The target is a phospholipase from an unclassified member of the Rhodospirillaceae, possibly a single domain of it: MLSGPQIPPQSGNAKQLVVFIHGYGADGNDLIGLAPYFAALLPDALFISPHGWERCEMGMGRQWFSLGGWQPGLDWPAKAWDEILSCGKMLNGWLDATLAENNIAPENLALIGFSQGTMMSLHVGLRRVVPPAAILGYSGALMGQSVLSEEIISRPPVLLVHGEQDPIVSFSEMASAEKKLKELNVPVQTYARPGLPHGIDDEGIARGAQFLAAAFGAT

The starting binder is a nanobody (VHH): EVQLVESGGGVVQPGGSLRLSCAASGSTSGIAIMAWYRQAPGKQRELVALIYNGRLLRSADSVKGRFTISRVNAKDTVYLQMNSLRPEDTALYYCYMEGLRVLNPRDYWGQGTLVTVSS

Modelled complex:
Amino acid sequence: MLSGPQIPPQSGNAKQLVVFIHGYGADGNDLIGLAPYFAALLPDALFISPHGWERCEMGMGRQWFSLGGWQPGLDWPAKAWDEILSCGKMLNGWLDATLAENNIAPENLALIGFSQGTMMSLHVGLRRVVPPAAILGYSGALMGQSVLSEEIISRPPVLLVHGEQDPIVSFSEMASAEKKLKELNVPVQTYARPGLPHGIDDEGIARGAQFLAAAFGAT
Amino acid sequence: EVQLVESGGGVVQPGGSLRLSCAASGSTSGIAIMAWYRQAPGKQRELVALIYNGRLLRSADSVKGRFTISRVNAKDTVYLQMNSLRPEDTALYYCYMEGLRVLNPRDYWGQGTLVTVSS
Repeated sequence: MLSGPQIPPQSGNAKQLVVFIHGYGADGNDLIGLAPYFAALLPDALFISPHGWERCEMGMGRQWFSLGGWQPGLDWPAKAWDEILSCGKMLNGWLDATLAENNIAPENLALIGFSQGTMMSLHVGLRRVVPPAAILGYSGALMGQSVLSEEIISRPPVLLVHGEQDPIVSFSEMASAEKKLKELNVPVQTYARPGLPHGIDDEGIARGAQFLAAAFGAT
Repeated sequence: EVQLVESGGGVVQPGGSLRLSCAASGSTSGIAIMAWYRQAPGKQRELVALIYNGRLLRSADSVKGRFTISRVNAKDTVYLQMNSLRPEDTALYYCYMEGLRVLNPRDYWGQGTLVTVSS
């Protein structure tokens, strides 16, 4: 079972679960510090930021799947996909257990991802039997587009936020994901951030908080 | 403030080699991402190679097996060893560095060093 820091609901009564999925080489401590910005609009939300299930291959922090492994004969895209599938099954099971443990209905889930965590949030969230209330993806990509029409189970609202100057995950990944999600009738919004490299700015946080509040019906 | 200074560019014949270096002045222990990008005349800037804490995470297919990015014992210096150079490798090569800070990140770009491959 995954572990990681959490922030209890401000109200003391957990009605929603908001899960942060961190990026490569980080851990659950990386994004949990963003919870107060969301909590201002979501007083009944329990925030949890699990640590990635694998030790980062570079020895610092955690990961969800391998990004490294430049080796002769290694098909990096194919290898990444297999690991995404394995991680997705584990993460989905952990989400189910966590929702049940906290007596939160599965439709009252939101996923917030960054970078590799967005890739996992989209992968898992679109394959949940009971759709989450929302997927908020920062600086990521939609993996497995060629098989998504066959694998998609749910169509939660999605907000994608991406820096125009991101040199790590190309800004074009947001438009690519948007196009595919629209083709599959997933409600998707995008928010481009001028001048922003690989990361999240204040405007991206504010827009994300408003998006989650609307998705949960908070006023 | 961190400033990046590239060196090692020049003119070389096809099949030749060059080694680019990039040193950060005002070094910070927070820089974990180091990369080289290039921009050929009239083209968009493209990633050449990127490392995280000394490990290769990505490289362009066009340079695979010919170029090696590395950081040797110095946290604030990155190298690009370029072998078997081709005319299409002619470009302005930029050093890039970024810390693993999610909220309001800072990135750093060098001014570039010119590599010309011609007979």

The site is made largely of target loops. At the outset, the binder's CDR2 lies against target Y24, E57, M58, L67 and I168. CDR3 runs along target L196 to D202, pairs its backbone with I200 and reaches the helical residues L31 and L34. Numbering is sequential along each chain and follows no antibody scheme. All structures and effects on binding are computed, and none has been measured.

## Candidate 1

Substituting Y to T at position 96 and D to N at position 107 lowers predicted affinity. In the starting design, these CDR3 residues rest against target P167 and P197, respectively. The candidate cannot be placed reliably on the target, so its contacts offer no explanation. The starting design remains the running best.

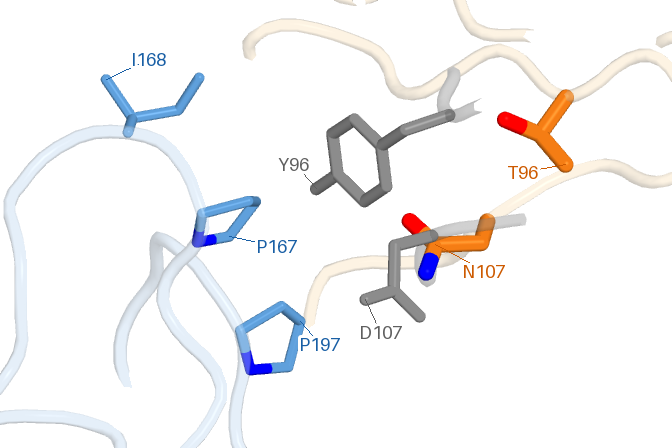
Y to T at position 96 and D to N at position 107, with old side chains gray, new ones orange, and target P167, I168 and P197 blue. Only one of the repeated predictions is pictured each time, with dashes for its possible hydrogen bonds; a bond that most other predictions lack is treated as absent in the text.

## Candidate 2

The pair N to F at position 53 and R to L at position 55 is computed to be favorable. In CDR2, N53 only grazes target M58, whereas F53 lies against Y24, G25 and M58. Binder L55 gives up the arginine's salt bridge to target E57, keeps M58 and adds L67. This largely nonpolar patch seems to reward hydrophobic coverage, and both substitutions are carried forward.

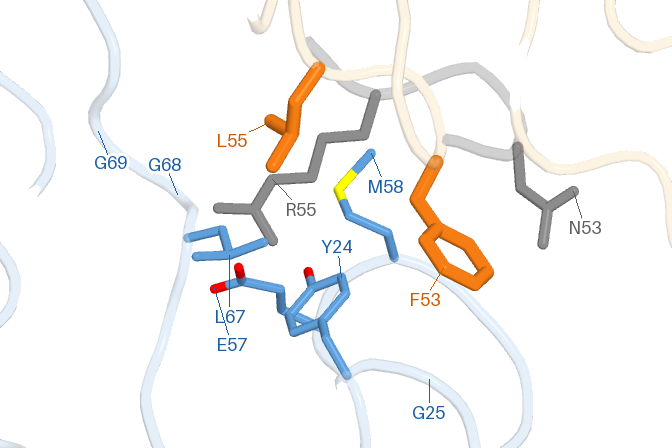
N to F at position 53 and R to L at position 55, near target Y24, G25, E57, M58 and L67.

## Candidate 3

With R to K at position 58 and E to Q at position 98, predicted affinity rises sharply. Binder K58 keeps the hydrogen bond to the target P167 backbone, adds one to that of I168 and packs against I168. In CDR3, Q98 makes the same contacts with target P197 and H198 as the glutamate, though a neutral amide may be less costly to bury. Both substitutions enter the running best, their separate contributions unresolved.

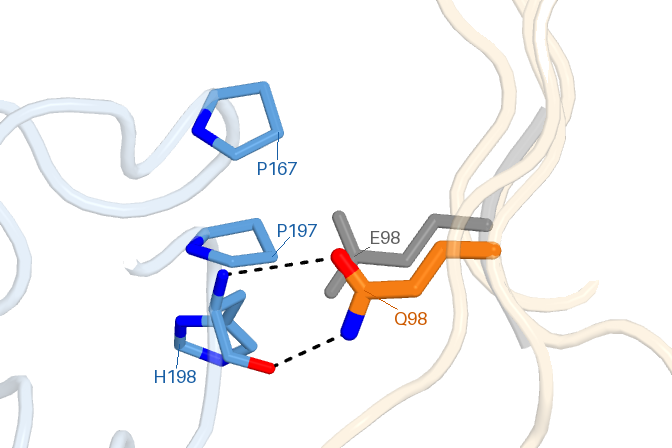
E to Q at position 98, beside target P167, P197 and H198.

## Candidate 4

Two reversions, L to R at position 55 and Q to E at position 98, are computed to be strongly unfavorable. Binder R55 merely brushes target M58, L67 and G68, where leucine sits closely, and binder K58 loses its packing against target I168. Position 98 keeps its contacts, so any cost there may come from charge. Neither reversion is kept.

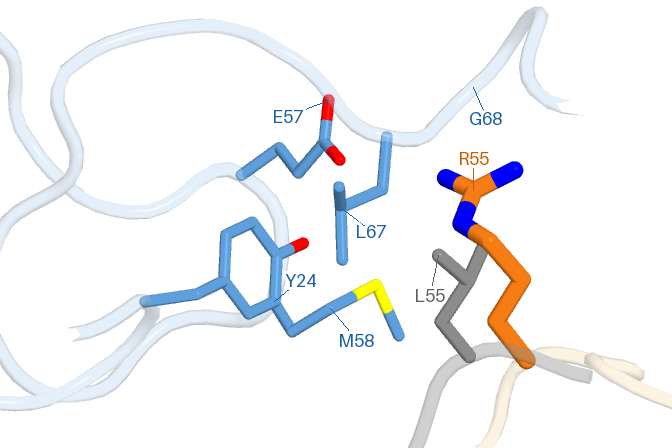
L to R at position 55, among target E57, M58, L67 and G68.

## Candidate 5

Predicted affinity falls with P to G at position 105 and D to L at position 107. The CDR3 proline fits against target L196, P197 and G199, whereas glycine holds no lasting contact and may loosen the loop. Binder L107 gains contact with target P197, but binder K58 loses its hold on target I168. The running best stands.

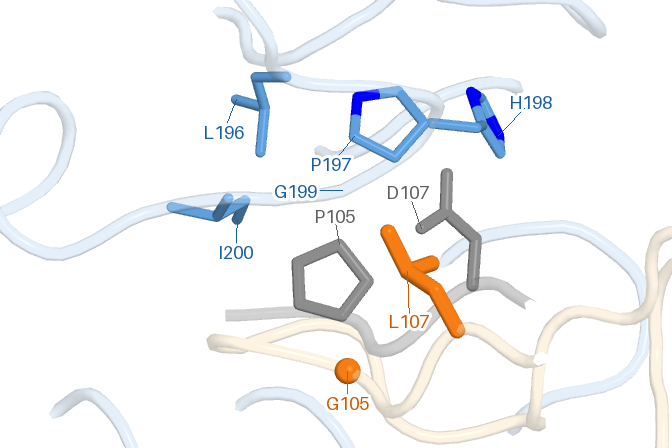
P to G at position 105 and D to L at position 107, along target L196 to I200.

## Candidate 6

Combining F to L at position 53 with L to R at position 55 is computed to be unfavorable. Binder L53 retains target Y24 but loses G25. Binder R55 restores the salt bridge to target E57 and hydrogen-bonds to the G68 backbone, yet neither it nor binder Y52 now lies against target L67. The polar gains apparently fail to repay the lost packing, and the pair is dropped.

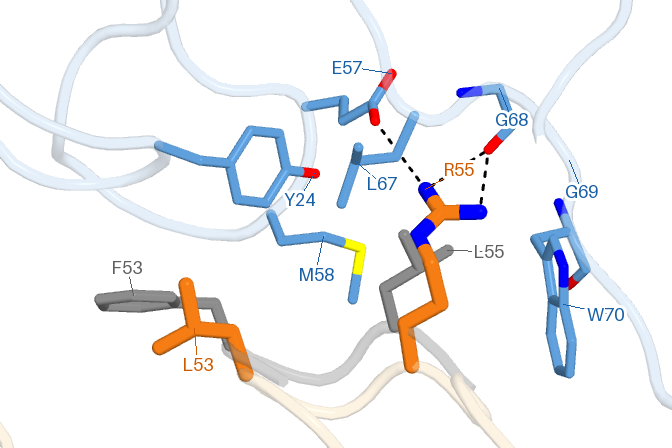
F to L at position 53 and L to R at position 55, with target Y24, E57, M58, L67 and G68.

## Candidate 7

F to M at position 53 and L to F at position 103 leave predicted affinity essentially unchanged. Methionine covers target Y24 and G25 as phenylalanine does. In CDR3, F103 extends beyond target L34 to Y37, D201, D202 and I205, but the pair shows no net benefit from this wider footprint and is not adopted.

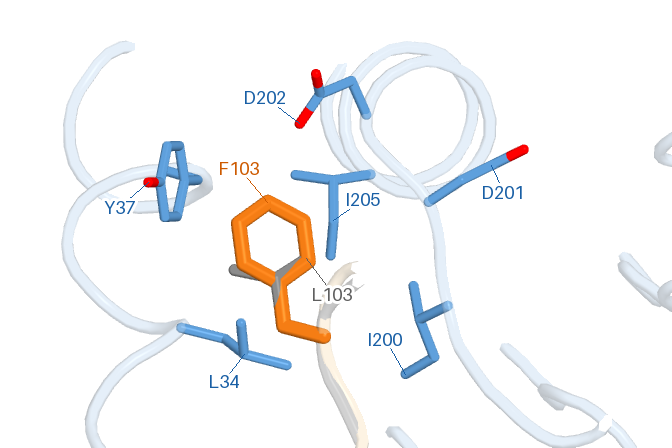
L to F at position 103, with target L34, Y37, D201, D202 and I205.

## Candidate 8

Predicted affinity falls steeply with F to N at position 53 and K to L at position 58. Binder N53 keeps target Y24 and hydrogen-bonds to the M58 backbone, but loses G25. Binder L58 has no side-chain donor for the backbone of target P167 and I168, and scarcely reaches either residue. Both losses plausibly contribute, and the candidate is set aside.

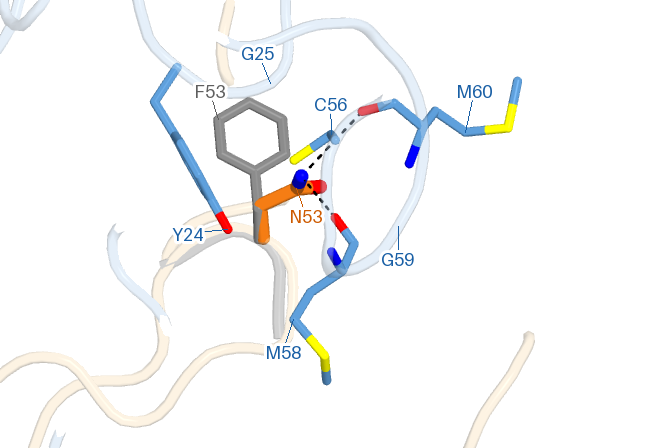
F to N at position 53, near target Y24, G25, M58 and M60.

## Candidate 9

L to Y at position 55, together with N to L at position 104, is computed to be highly unfavorable. Binder Y55 keeps the leucine's partners and adds hydrogen bonds to target E57 and G68. In CDR3, L104 preserves the backbone pairing with target I200 but forfeits the hydrogen bonds to D202. Binder K58 also disengages from target I168. These losses appear to outweigh the gains, and neither substitution is retained.

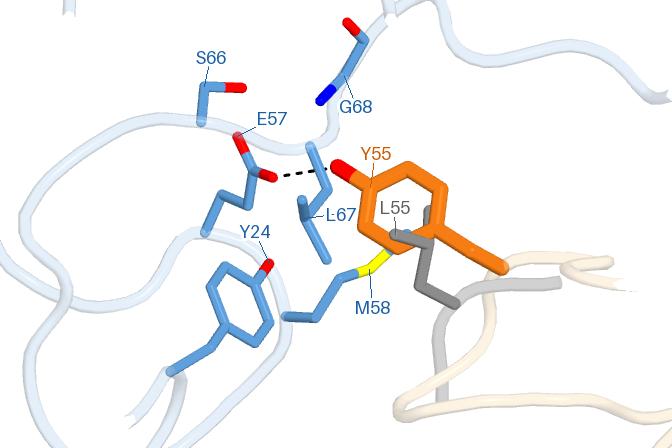
L to Y at position 55, beside target E57, M58, L67 and G68.

## Candidate 10

Y to V at position 52 and L to I at position 103 bring a large fall in predicted affinity. The CDR2 tyrosine spans target Y24, L67, I168 and H198, whereas the short valine only skims I168. Binder I103 still meets target L34, so the missing aromatic ring is the likelier cause, although it is not tested alone. The running best is unchanged.

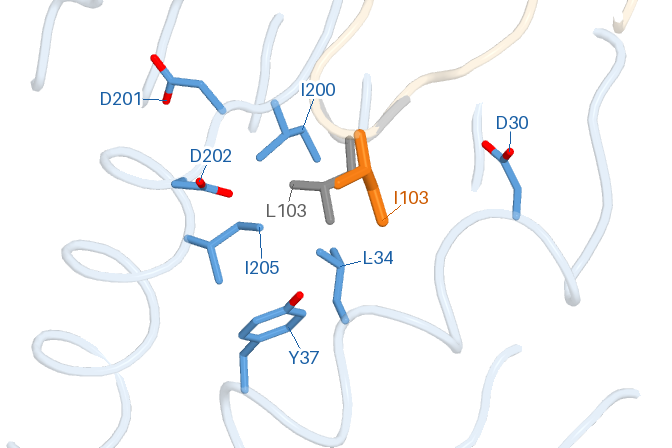
L to I at position 103, near target L34, Y37 and I200.

## Candidate 11

Predicted affinity rises with M to D at position 34 and D to E at position 107. The longer glutamate settles against target P197, which the aspartate hardly reaches. Position 34, in CDR1, has no persistent target contact in either form, so its role is unexplained. Elsewhere, binder Y52 gains a hydrogen bond to target H198 and binder L103 adds target I200 and D201, while binder N104 loses its bond to the target D202 backbone. Both substitutions join the running best.

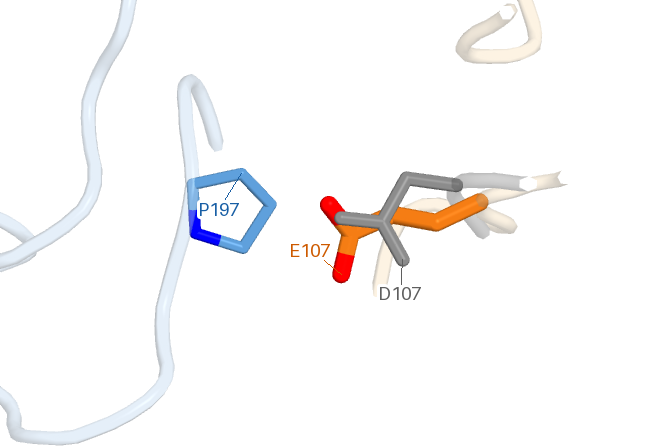
D to E at position 107, next to target P197.

## Candidate 12

F to L at position 53 with P to R at position 105 is computed to be very unfavorable. Binder L53 loses target G25 and M60. Binder R105 trades the proline's fit against target L196, P197 and G199 for packing and a hydrogen bond at H198. Binder Y52 and Q98 lose their own bonds to that histidine, suggesting that arginine disrupts the arrangement around it. The pair is discarded.

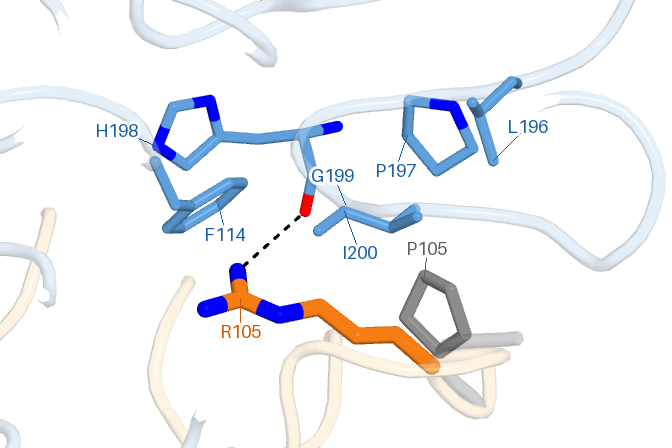
P to R at position 105, with target L196, P197, H198 and G199.

## Candidate 13

After L to M at position 57 and K to F at position 58, predicted affinity falls. Both CDR2 side chains leave target I168: methionine just grazes Q71, and phenylalanine rests on Q71 and P72. This new packing apparently cannot replace the lost I168 contacts and the lysine's hydrogen bonds to the target backbone. The running best keeps L57 and K58.

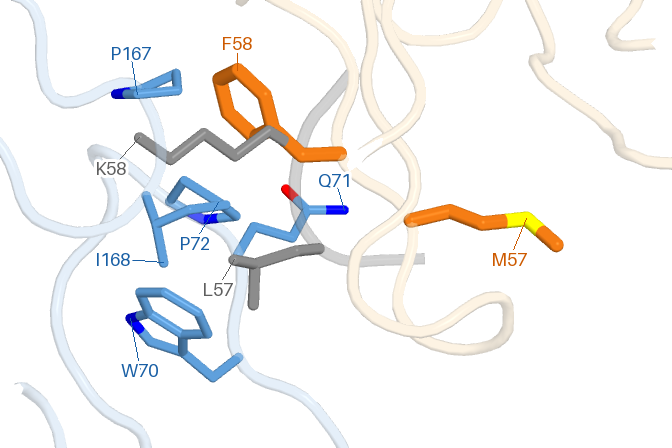
L to M at position 57 and K to F at position 58, with target Q71, P72, P167 and I168.

## Candidate 14

L to H at position 56 and K to R at position 58 are computed to be roughly neutral and are not adopted. Position 56 makes no stable target contact either way, and binder R58 hydrogen-bonds to the backbone of both target P167 and I168. Arginine thus seems an adequate donor, which hints that binder Q98 matters to the gain in candidate 3.

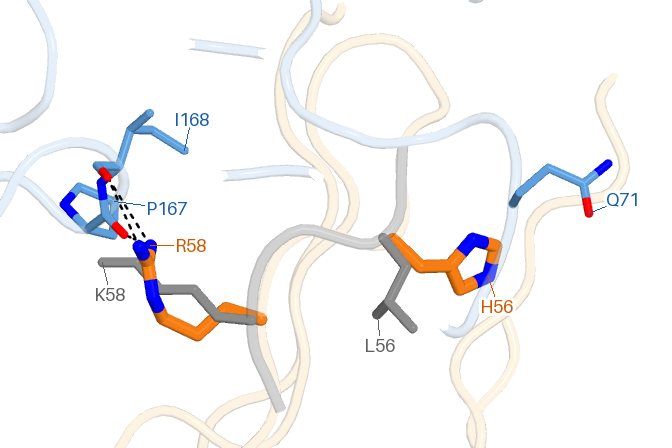
L to H at position 56 and K to R at position 58, with target Q71, P167 and I168.

## Candidate 15

Predicted affinity falls when F to L at position 53 accompanies L to I at position 55. Binder L53 again keeps only target Y24, and the β-branched binder I55 exchanges target G68 for Y24. Binder K58 loses target I168, and binder Y52 its hydrogen bond to target H198. Shape therefore seems to matter here as well as hydrophobicity. Neither substitution is carried forward.

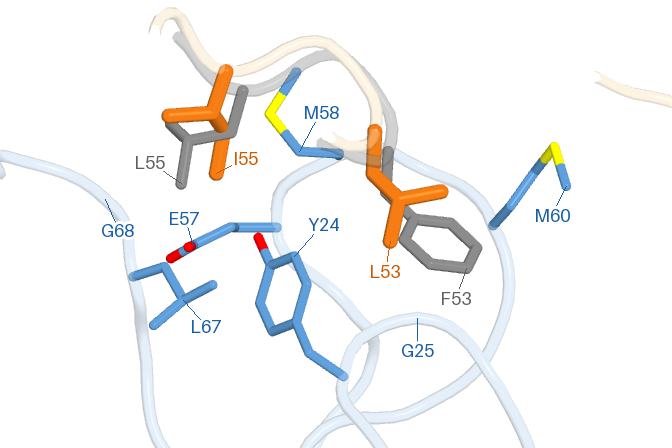
F to L at position 53 and L to I at position 55, among target Y24, G25, M58, M60, L67 and G68.

## The resulting design

The best design is candidate 11, whose predicted affinity is far above that of the start and whose interface is modelled with confidence. It carries the substituted residues D34, F53, L55, K58, Q98 and E107: EVQLVESGGGVVQPGGSLRLSCAASGSTSGIAIDAWYRQAPGKQRELVALIYFGLLLKSADSVKGRFTISRVNAKDTVYLQMNSLRPEDTALYYCYMQGLRVLNPREYWGQGTLVTVSS

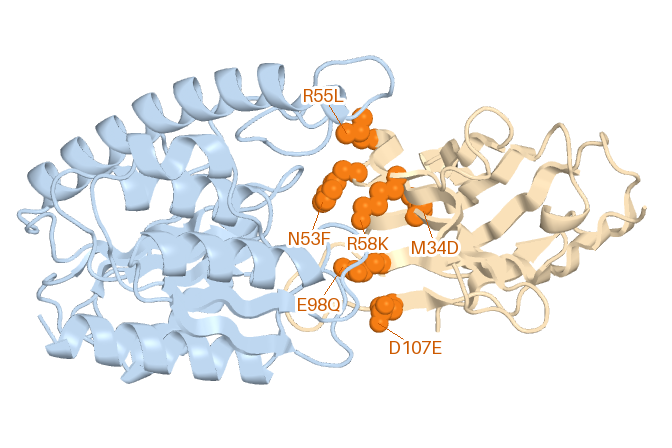
The final complex, with the target pale blue, the binder pale orange and side chains that differ from the start as orange spheres.

Because every candidate pairs two substitutions, preferences at single positions are inferences. In CDR2, the predictions favor a tyrosine at 52 bridging several target loops, phenylalanine or perhaps methionine at 53 over target Y24 and G25, and leucine at 55 against target M58 and L67. At 58 they favor lysine or arginine, donating hydrogen bonds to the backbone of target P167 and I168.

In CDR3, they favor neutral glutamine at 98 beside target H198, asparagine at 104 for target D202, and proline at 105 and possibly glutamate at 107 against target P197. Binder V102, which is never varied, packs against target L31 and F114 and joins binder N104 in pairing with the target I200 backbone. Position 103 appears to accept leucine or phenylalanine.

The predictions disfavor shrinking residue 52, placing leucine or asparagine at 53, trading the packing at 55 for a salt bridge, making 58 or 104 nonpolar, and replacing the proline at 105. Added contacts do not seem to help when they come at the expense of these interactions.